The target is a two-component response regulator from Sandaracinus amylolyticus.

Target sequence: MARLLVAEDYDDFRELLADYLRARGHDVIEARNGAEAVEAARLEHPDAIVMDLMMPVRDGASATRELKSSSATRGIPVVAVTAAAPRGVPAQEICPGCDALVAKPVDFGTLLGTLASLLRS

Starting nanobody, numbered sequentially rather than by an antibody scheme: QVQLVESGGGVVQTGDSLMLSCTVSGHTSGITVYGWFRQTPRKQREFVAAIFASDDEKIYGNSVKGRFTVSRDNAKNMVYLRMNSLKPEDTAVYFCAVLAPEYYGGGGSGDEFYWGQGTQVTVSS

Co-folded model of the target and the binder:
């Protein structure tokens, strides 16, 4: 069992993903944008973060950079969820500091396995 | 592209059972979730049940857990919702939905829910 932070602006998808993870015994904190994600990470100290990179208000790449710049939060693994790489931008340049990437459309089995791997640190 | 058609709605009494069906057709490759949602006129759409394509794991909304069962016939691309012990608060329009790659609206934005037209379920007290 772990405490997970899920940052995703698409309400129906975020709620489904949160319920999926809760069904597997995890405690889930939800955030609707990168600013909420940073605040929740600081306040709740999740064991891992699932971060959609494309969100309004504050995107996930920017949020991840802030989290990894602070000693309080840099140790929290971040799994980025992203569409195929934007044209002309390599995927590794999209999320500096992310610990793993999961492409959209999301394979929930792959996401769960990735989280399990990072949590076994 | 993806076409969803619900059936099986109707008017029933408190305590009755009802089965909803959904035919999923058209461009069905890449679907990761098959689900049911419901809506009353005064509330946000509420999650009811889902099946995940990767492992057939099923999850249920808290208000229906233990009373509703979701199932799927993969060969026929059908999704079902068996609703037992119905209550007046289950009265709603029920929507079949799938989560799939976005096929419209702009490249590379990711997953999108696609919705059926809905079927009315009314539970009399």
């Amino acid at each position: 069992m772990a405490r997970l932070l899920v940052a995703e602006d698409y309400d129906d998808f975020r709620e489904l993903l949160a319920d999926y993870l809760r069904a597997r015994g995890h405690d889930v904190i939800e955030a609707r944008n990168g600013a909420e994600a940073v605040e929740a990470a600081r306040l709740e100290h999740p064991d891992a973060i699932v971060m959609d990179l494309m969100m309004p208000v504050r995107d996930g790449a920017s949020a991840t950079r802030e989290l990894k710049s602070s000693s309080a939060t840099r140790g929290i693994p971040v799994v980025a969820v992203t569409a195929a790489a934007p044209r002309g931008v390599p995927a590794q340049e999209i999320c500096p500091g992310c610990d793993a990437l999961v492409a959209k459309p999301v394979d929930f089995g792959t996401l769960l396995g990735t989280l399990a791997s990072l949590l076994r640190s | 592209q993806v076409q969803l058609v619900e059936s099986g709605g109707g008017v029933v009494q408190t305590g009755d059972s009802l089965m909803l069906s959904c035919t999923v057709s058209g461009h069905t490759s890449g679907i990761t979730v098959y689900g049911w949602f419901r809506q009353t006129p005064r509330k946000q759409r509420e999650f009811v049940a889902a099946i995940f394509a990767s492992d057939d794991e099923k999850i249920y909304g808290n208000s229906v857990k233990g009373r509703f069962t979701v199932s799927r016939d993969n060969a026929k691309n059908m999704v079902y919702l068996r609703m037992n012990s119905l209550k007046p608060e289950d009265t709603a329009v029920y929507f079949c939905a799938v989560l799939a790659p976005e096929y419209y609206g702009g490249g590379g934005s990711g997953d999108e829910f696609y919705w059926g037209q809905g079927t009315q379920v009314t539970v009399s007290s």

All structures and effects on binding here are computed, not measured.

## Trial 1: T32 and D111

The first substitutions are T32→Y in the binder's CDR1 and D111→N in CDR3. The starting design cannot be placed reliably on the target, so neither old residue has known contacts. For this variant, the predicted strength of binding stays about the same. Its placement is just as uncertain, and the start remains the running best.

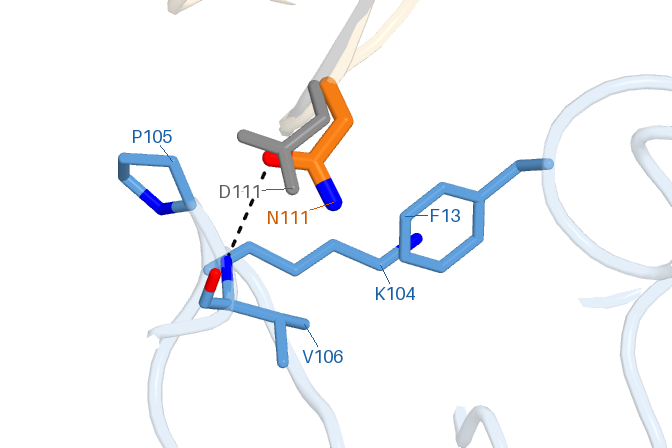
D111→N near target F13, K104, P105 and V106, with the old side chain gray, the new one orange and the target's residues blue. Throughout, dashed lines are the polar contacts of just the one model drawn; the description keeps to bonds found in a majority of the models.

## Trial 2: I59 and D111

I59→P in CDR2 comes with D111→P, again without known contacts. What the pair is predicted to do to binding is weaken it, so it is dropped. There is still no dependable pose to explain why, though proline restricts the backbone and removes its hydrogen-bond donor.

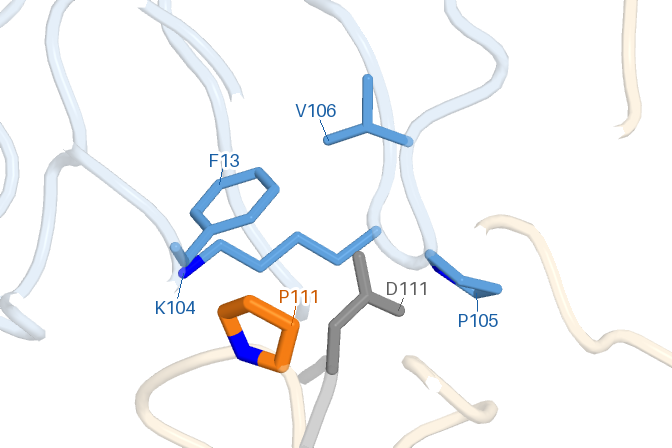
D111→P with target F13, K104, P105 and V106.

## Trial 3: T32 and S109

Still on the unplaced starting design, T32→Q is paired with S109→G in CDR3. If the binder undergoes both, its complex is expected to form more readily, and this becomes the running best.

A credible pose now appears. Binder Q32 hydrogen-bonds to the backbone of target V106, while binder G109 brushes target A83, K104 and P105. Glutamine's longer reach may anchor CDR1, and glycine may let CDR3 settle against that loop surface, but their contributions cannot be separated.

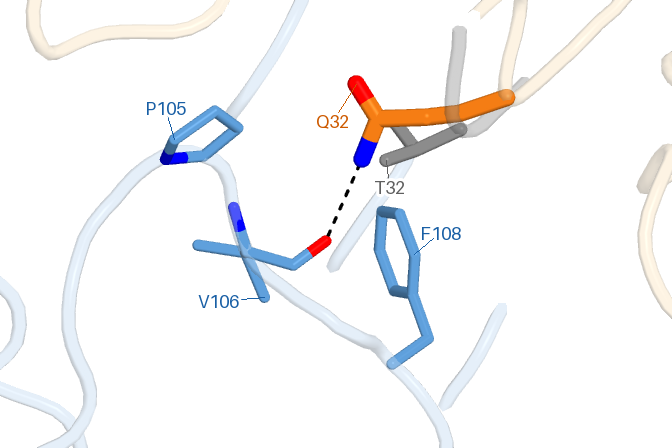
T32→Q with target P105, V106 and F108.

## Trial 4: G110 and F113

G110→D and F113→W both fall in CDR3. Binder G110 grazes target A83, K104 and P105. Binder F113 rests against target Y10, D12, F13 and L16, and its backbone hydrogen-bonds to Y10.

The variant's affinity is estimated to be far lower than that of the running best. It has no reliable placement and is discarded. Tryptophan may be too large for the closely surrounded site at 113, although the aspartate could contribute.

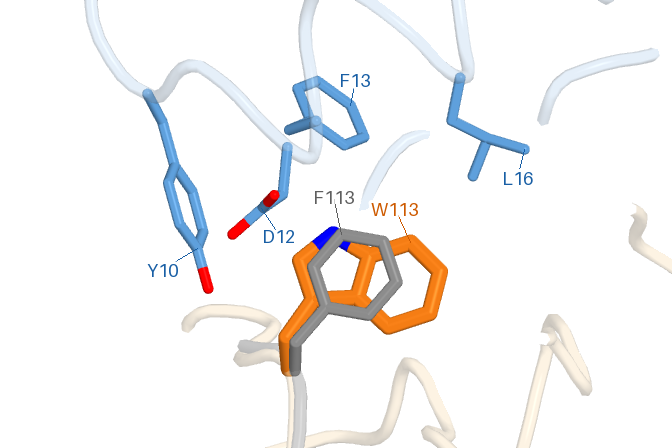
F113→W laid onto the earlier design's pose, with target Y10, D12, F13 and L16.

## Trial 5: F52 and L99

F52→G changes a CDR2 ring lying against target L16, Y20 and F108. L99→I changes a CDR3 side chain touching target F13 and F108. For this variant, the computed strength of binding shrinks sharply, and neither substitution is kept.

The pose becomes uncertain. Glycine probably leaves a gap over this hydrophobic patch, while isoleucine branches closer to the backbone than leucine and may fit differently. Either could be responsible.

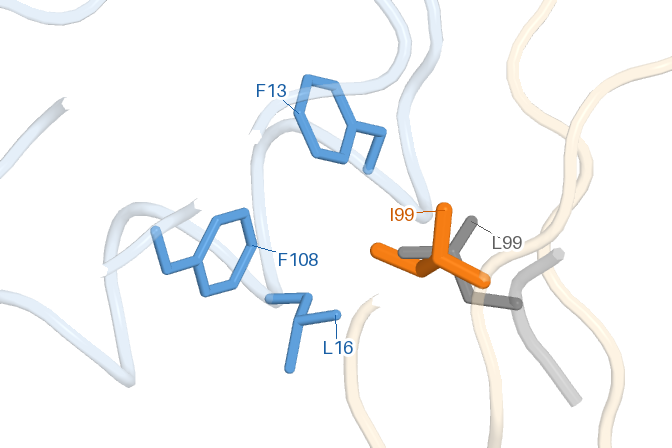
L99→I with target F13, L16 and F108.

## Trial 6: D111 and F113

Next are D111→Y and F113→I. Binder D111 sits against target P105 and hydrogen-bonds to the V106 backbone, while binder F113 covers target Y10, D12, F13 and L16. The modelled effect is to weaken binding, so the running best stands.

The variant has no trustworthy pose. Tyrosine is unlikely to reproduce aspartate's short-range hydrogen bond, and isoleucine lacks phenylalanine's broad face, so both are plausible causes.

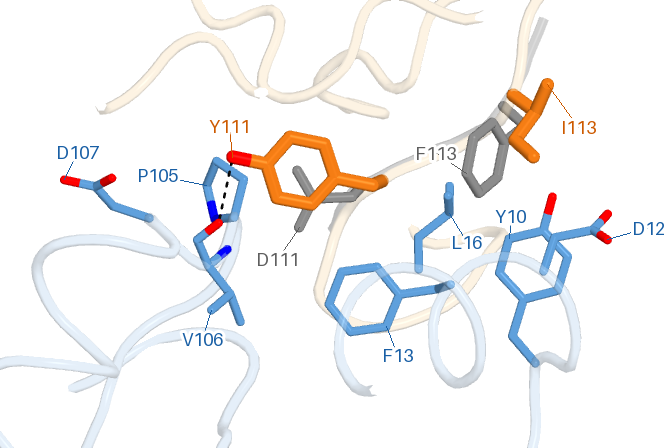
D111→Y and F113→I with target Y10, D12, F13, L16, P105, V106 and D107.

## Trial 7: D55 and L99

D55→R in CDR2 accompanies L99→I. Binder D55 forms a salt bridge with target R24, and binder L99 contacts target F13 and F108. With these substitutions, the complex is predicted to form much less readily, and both are dropped.

The binder again loses its defined placement. An arginine facing target R24 would turn attraction into repulsion, but L99→I appears in both this loss and trial 5, so the charge reversal cannot take the blame alone.

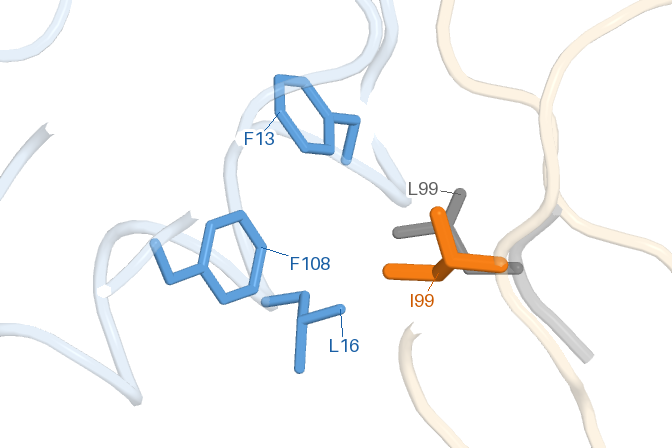
L99→I shown against target F13, L16 and F108.

## Trial 8: P101 and G110

P101→I and G110→L alter CDR3, where binder P101 lies against target P105 and binder G110 skims target A83, K104 and P105. Affinity is estimated to be close to that of the running best, which stays in place.

Binder I101 keeps the P105 contact, and L110 leans on target K104. Elsewhere, binder F52 and F113 lose touch with target L16, and binder E112 loses its hydrogen bond to target Y10. These losses may offset any benefit from the added hydrophobic bulk.

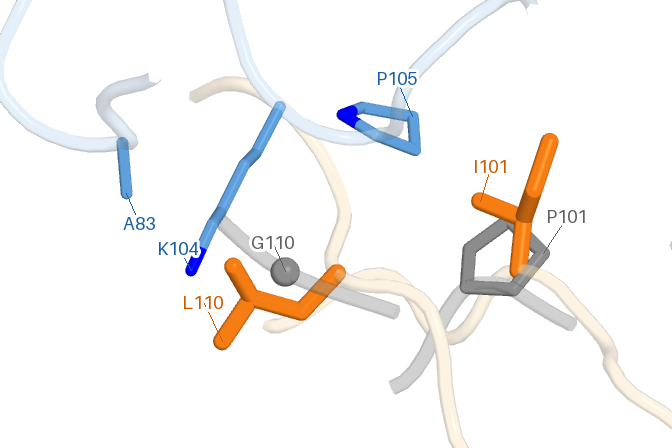
P101→I and G110→L with target A83, K104 and P105.

## Trial 9: F52 and L99

F52→K and L99→V replace the binder residues that together cover target F13, L16, Y20 and F108. For this variant, predicted binding strength falls steeply, and it is set aside.

No convincing pose remains. Lysine would bring a charge onto a largely nonpolar surface, and valine may be too short to reach the target's phenylalanines. As in trial 5, the two positions change together, so their effects stay entangled.

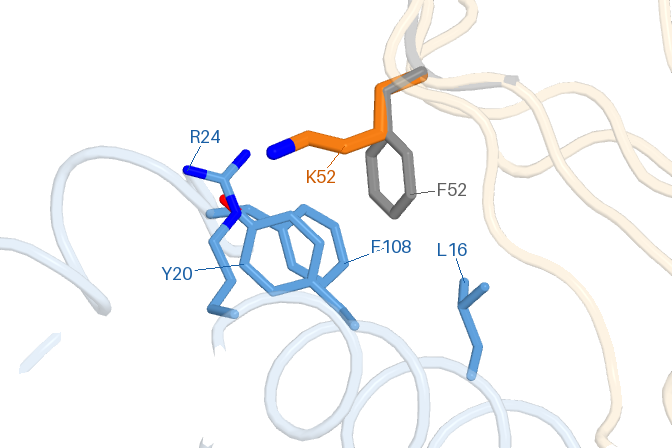
F52→K laid onto the earlier design's pose, with target L16, Y20, R24 and F108.

## Trial 10: A50 and F52

A50→F and F52→E are both in CDR2. Binder A50 only just reaches target L16, while binder F52 contacts target L16, Y20 and F108. In the model, the pair weakens binding greatly, and it is not kept.

The placement is again unreliable. Burying glutamate against those side chains is probably costly, and a ring at 50 may crowd the interface instead of replacing the one removed from 52.

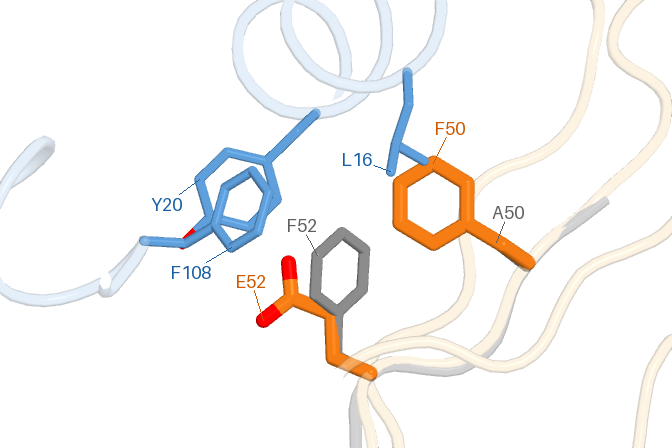
A50→F and F52→E laid onto the earlier design's pose, with target L16, Y20 and F108.

## Trial 11: E57

E57→F, made alone, replaces a CDR2 glutamate that forms a salt bridge with target R24. If the binder undergoes this substitution, its complex is expected to form more readily. This is the new running best.

Binder F57 lies across target Y20, A23 and R24, although binder F52 loses contact with target L16. A ring can cover tyrosine, alanine and the hydrocarbon stretch of arginine together, which apparently outweighs an exposed salt bridge.

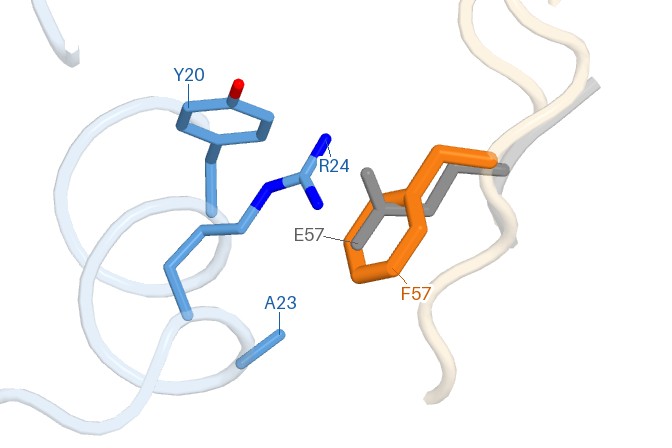
E57→F with target Y20, A23 and R24.

## Trial 12: E102

E102→I changes a CDR3 residue with no consistent target contact. The variant's estimated affinity is about level with that of the running best, so it is not adopted.

Binder I102 makes no lasting contact either. Elsewhere, binder V33 gains target F108, F52 regains target L16, and D111 gains target K104 but loses F13. The backbone hydrogen bond from binder F113 to target Y10 also goes. These shifts seem to cancel.

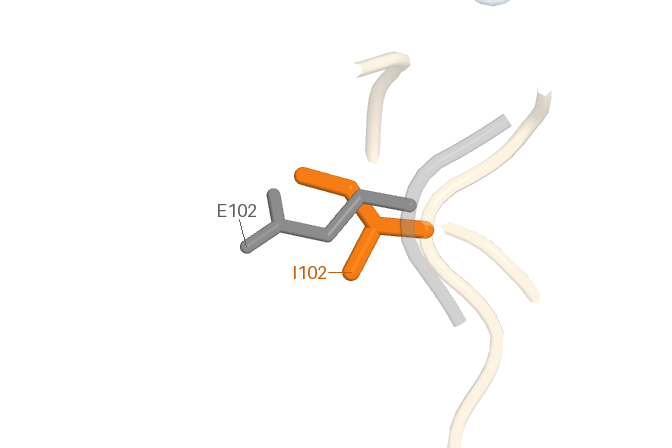
E102→I, with no target residue close enough to be drawn.

## Trial 13: Q32 and F57

Q32→E changes the binder residue that hydrogen-bonds to the target V106 backbone, and F57→E removes the ring on target Y20, A23 and R24. For this variant, the modelled strength of binding drops heavily, leaving the running best unchanged.

The pose is no longer dependable. Restoring E57 should surrender the gain from trial 11, but that residue was compatible with a clear pose before, which points to Q32→E. Glutamate cannot donate a hydrogen bond as glutamine does, and nearby target D107 may repel it.

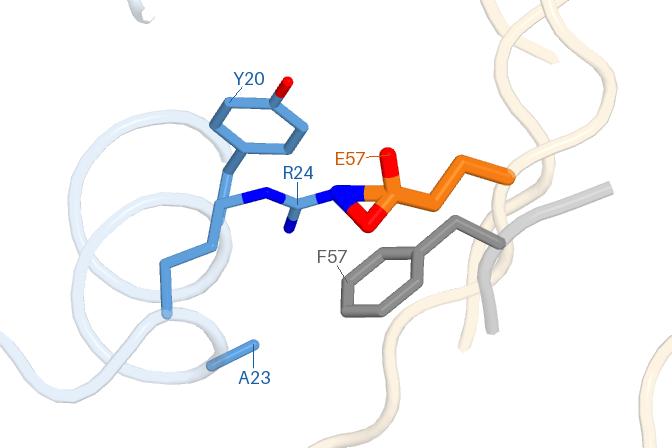
F57→E with target Y20, A23 and R24.

## Trial 14: P101 and E102

P101→K is combined with E102→I. Binder P101 touches target P105, and binder E102 has no regular partner. The pair is predicted to strengthen binding greatly, and becomes the running best.

Binder K101 lies along target P105 and D107 and forms a salt bridge with D107, while I102 grazes P105. Binder Q32 adds a hydrogen bond to the target F108 backbone, and binder F37 and Y103 meet target D12 and P105, respectively. The binder gives up D55's salt bridge to target R24 and the E112 and F113 hydrogen bonds to target Y10.

Since E102→I alone changed little, lysine probably drives the gain, perhaps helped by removal of the neighboring negative charge. Isoleucine at 101 brought no gain in trial 8, which also suggests that charge matters.

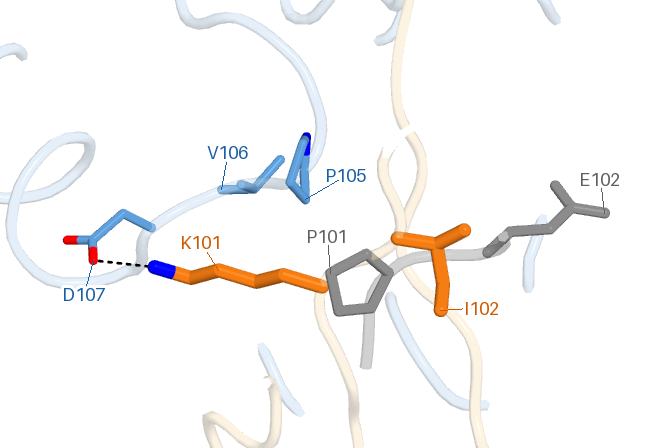
P101→K and E102→I with target P105, V106 and D107.

## Trial 15: Y104 and G108

Y104→L and G108→Y are in the binder's CDR3. Its Y104 has no persistent target contact, and its G108 lightly touches target A83. With both substitutions, the complex is computed to form far less readily, so neither is retained.

Binder L104 stays clear of the target and Y108 presses against target A83, but binder K101 no longer lies closely along target D107. These small changes hardly explain so large a loss, though the loop's shape may depend on the glycine or the original tyrosine.

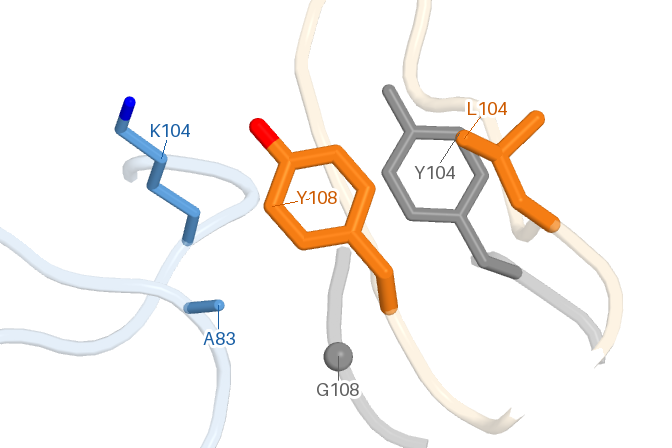
Y104→L and G108→Y with target A83 and K104.

## Trial 16: G110

G110→D now comes alone, at a binder position that brushes target K104 and P105. Affinity is estimated to be similar to that of the running best, which is retained.

Binder D110 makes the same glancing contacts, with no salt bridge to target K104. This tolerance makes F113→W the likelier cause of the loss in trial 4, although the surrounding design has since changed.

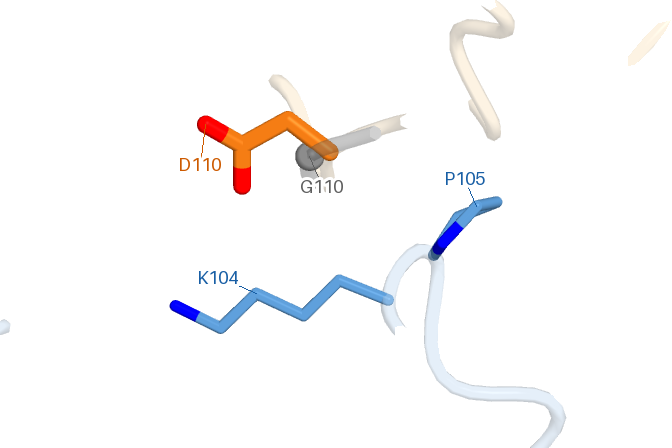
G110→D with target K104 and P105.

## Trial 17: G108 and G109

G108→E and G109→I replace binder glycines that both skim target A83, with G109 also reaching target K104 and P105. For this variant, predicted binding strength shrinks greatly, and it is dropped.

Binder E108 finds no stable partner. I109 contacts target P105, but binder Y103 loses that contact and binder K101 loses target D107, salt bridge included. The larger side chains probably reshape CDR3 and displace its more valuable interactions.

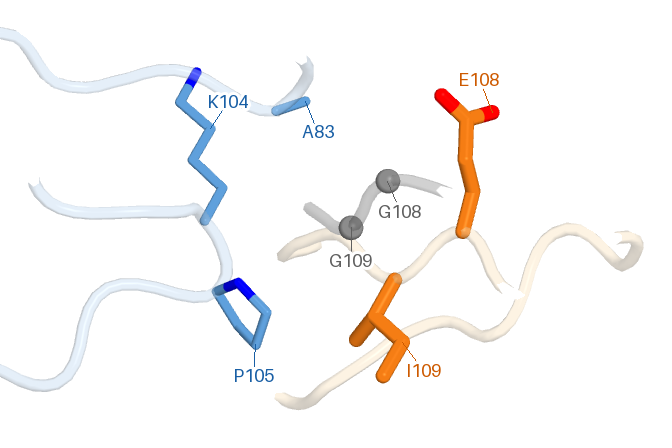
G108→E and G109→I with target A83, K104 and P105.

## What this target wants from a binder

The overall best is the trial 14 design, carrying T32→Q, E57→F, P101→K, E102→I and S109→G. It has a confidently modelled interface and far stronger predicted binding than the start.

Final sequence: QVQLVESGGGVVQTGDSLMLSCTVSGHTSGIQVYGWFRQTPRKQREFVAAIFASDDFKIYGNSVKGRFTVSRDNAKNMVYLRMNSLKPEDTAVYFCAVLAKIYYGGGGGGDEFYWGQGTQVTVSS

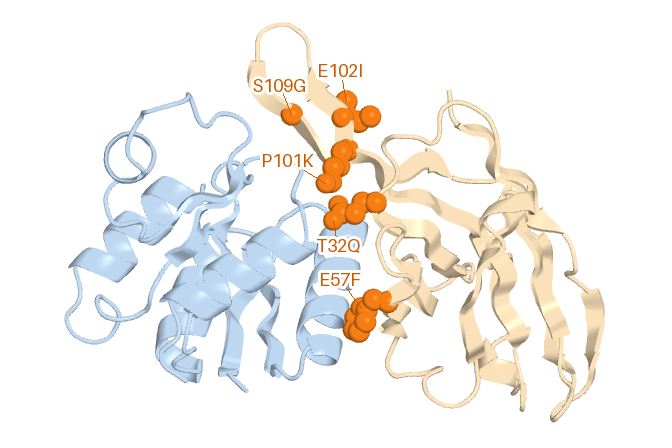
The whole final complex, with the target pale blue, the binder pale orange and side chains that differ from the start as orange spheres.

The predictions favor hydrophobic coverage of the target's helices. Binder F52 and L99 flank target F108, F113 covers target Y10, D12, F13 and L16, and F57 and I59 cover target Y20 and A23. The ring at 57 is favored over glutamate even at the cost of a salt bridge. The framework contributes too, though it was never varied: binder F37, R45 and W115 surround target D12, with R45 forming a salt bridge, and F47 lies against target E15, L16 and D19.

Along the target's P105–D107 loop, the predictions favor well-placed polar groups: glutamine at binder 32 and aspartate at 111 for backbone hydrogen bonds, and lysine at 101 to pair with target D107. Glycines at binder 108 and 109 appear to accommodate that arrangement, while 102 and 110 are more permissive.

The predictions argue against a negative charge at binder 32, bulk at 108 and 109, and replacing F52, L99 or F113, although that evidence comes from paired substitutions. An added contact seems to help only when the loop can keep the ones that matter most.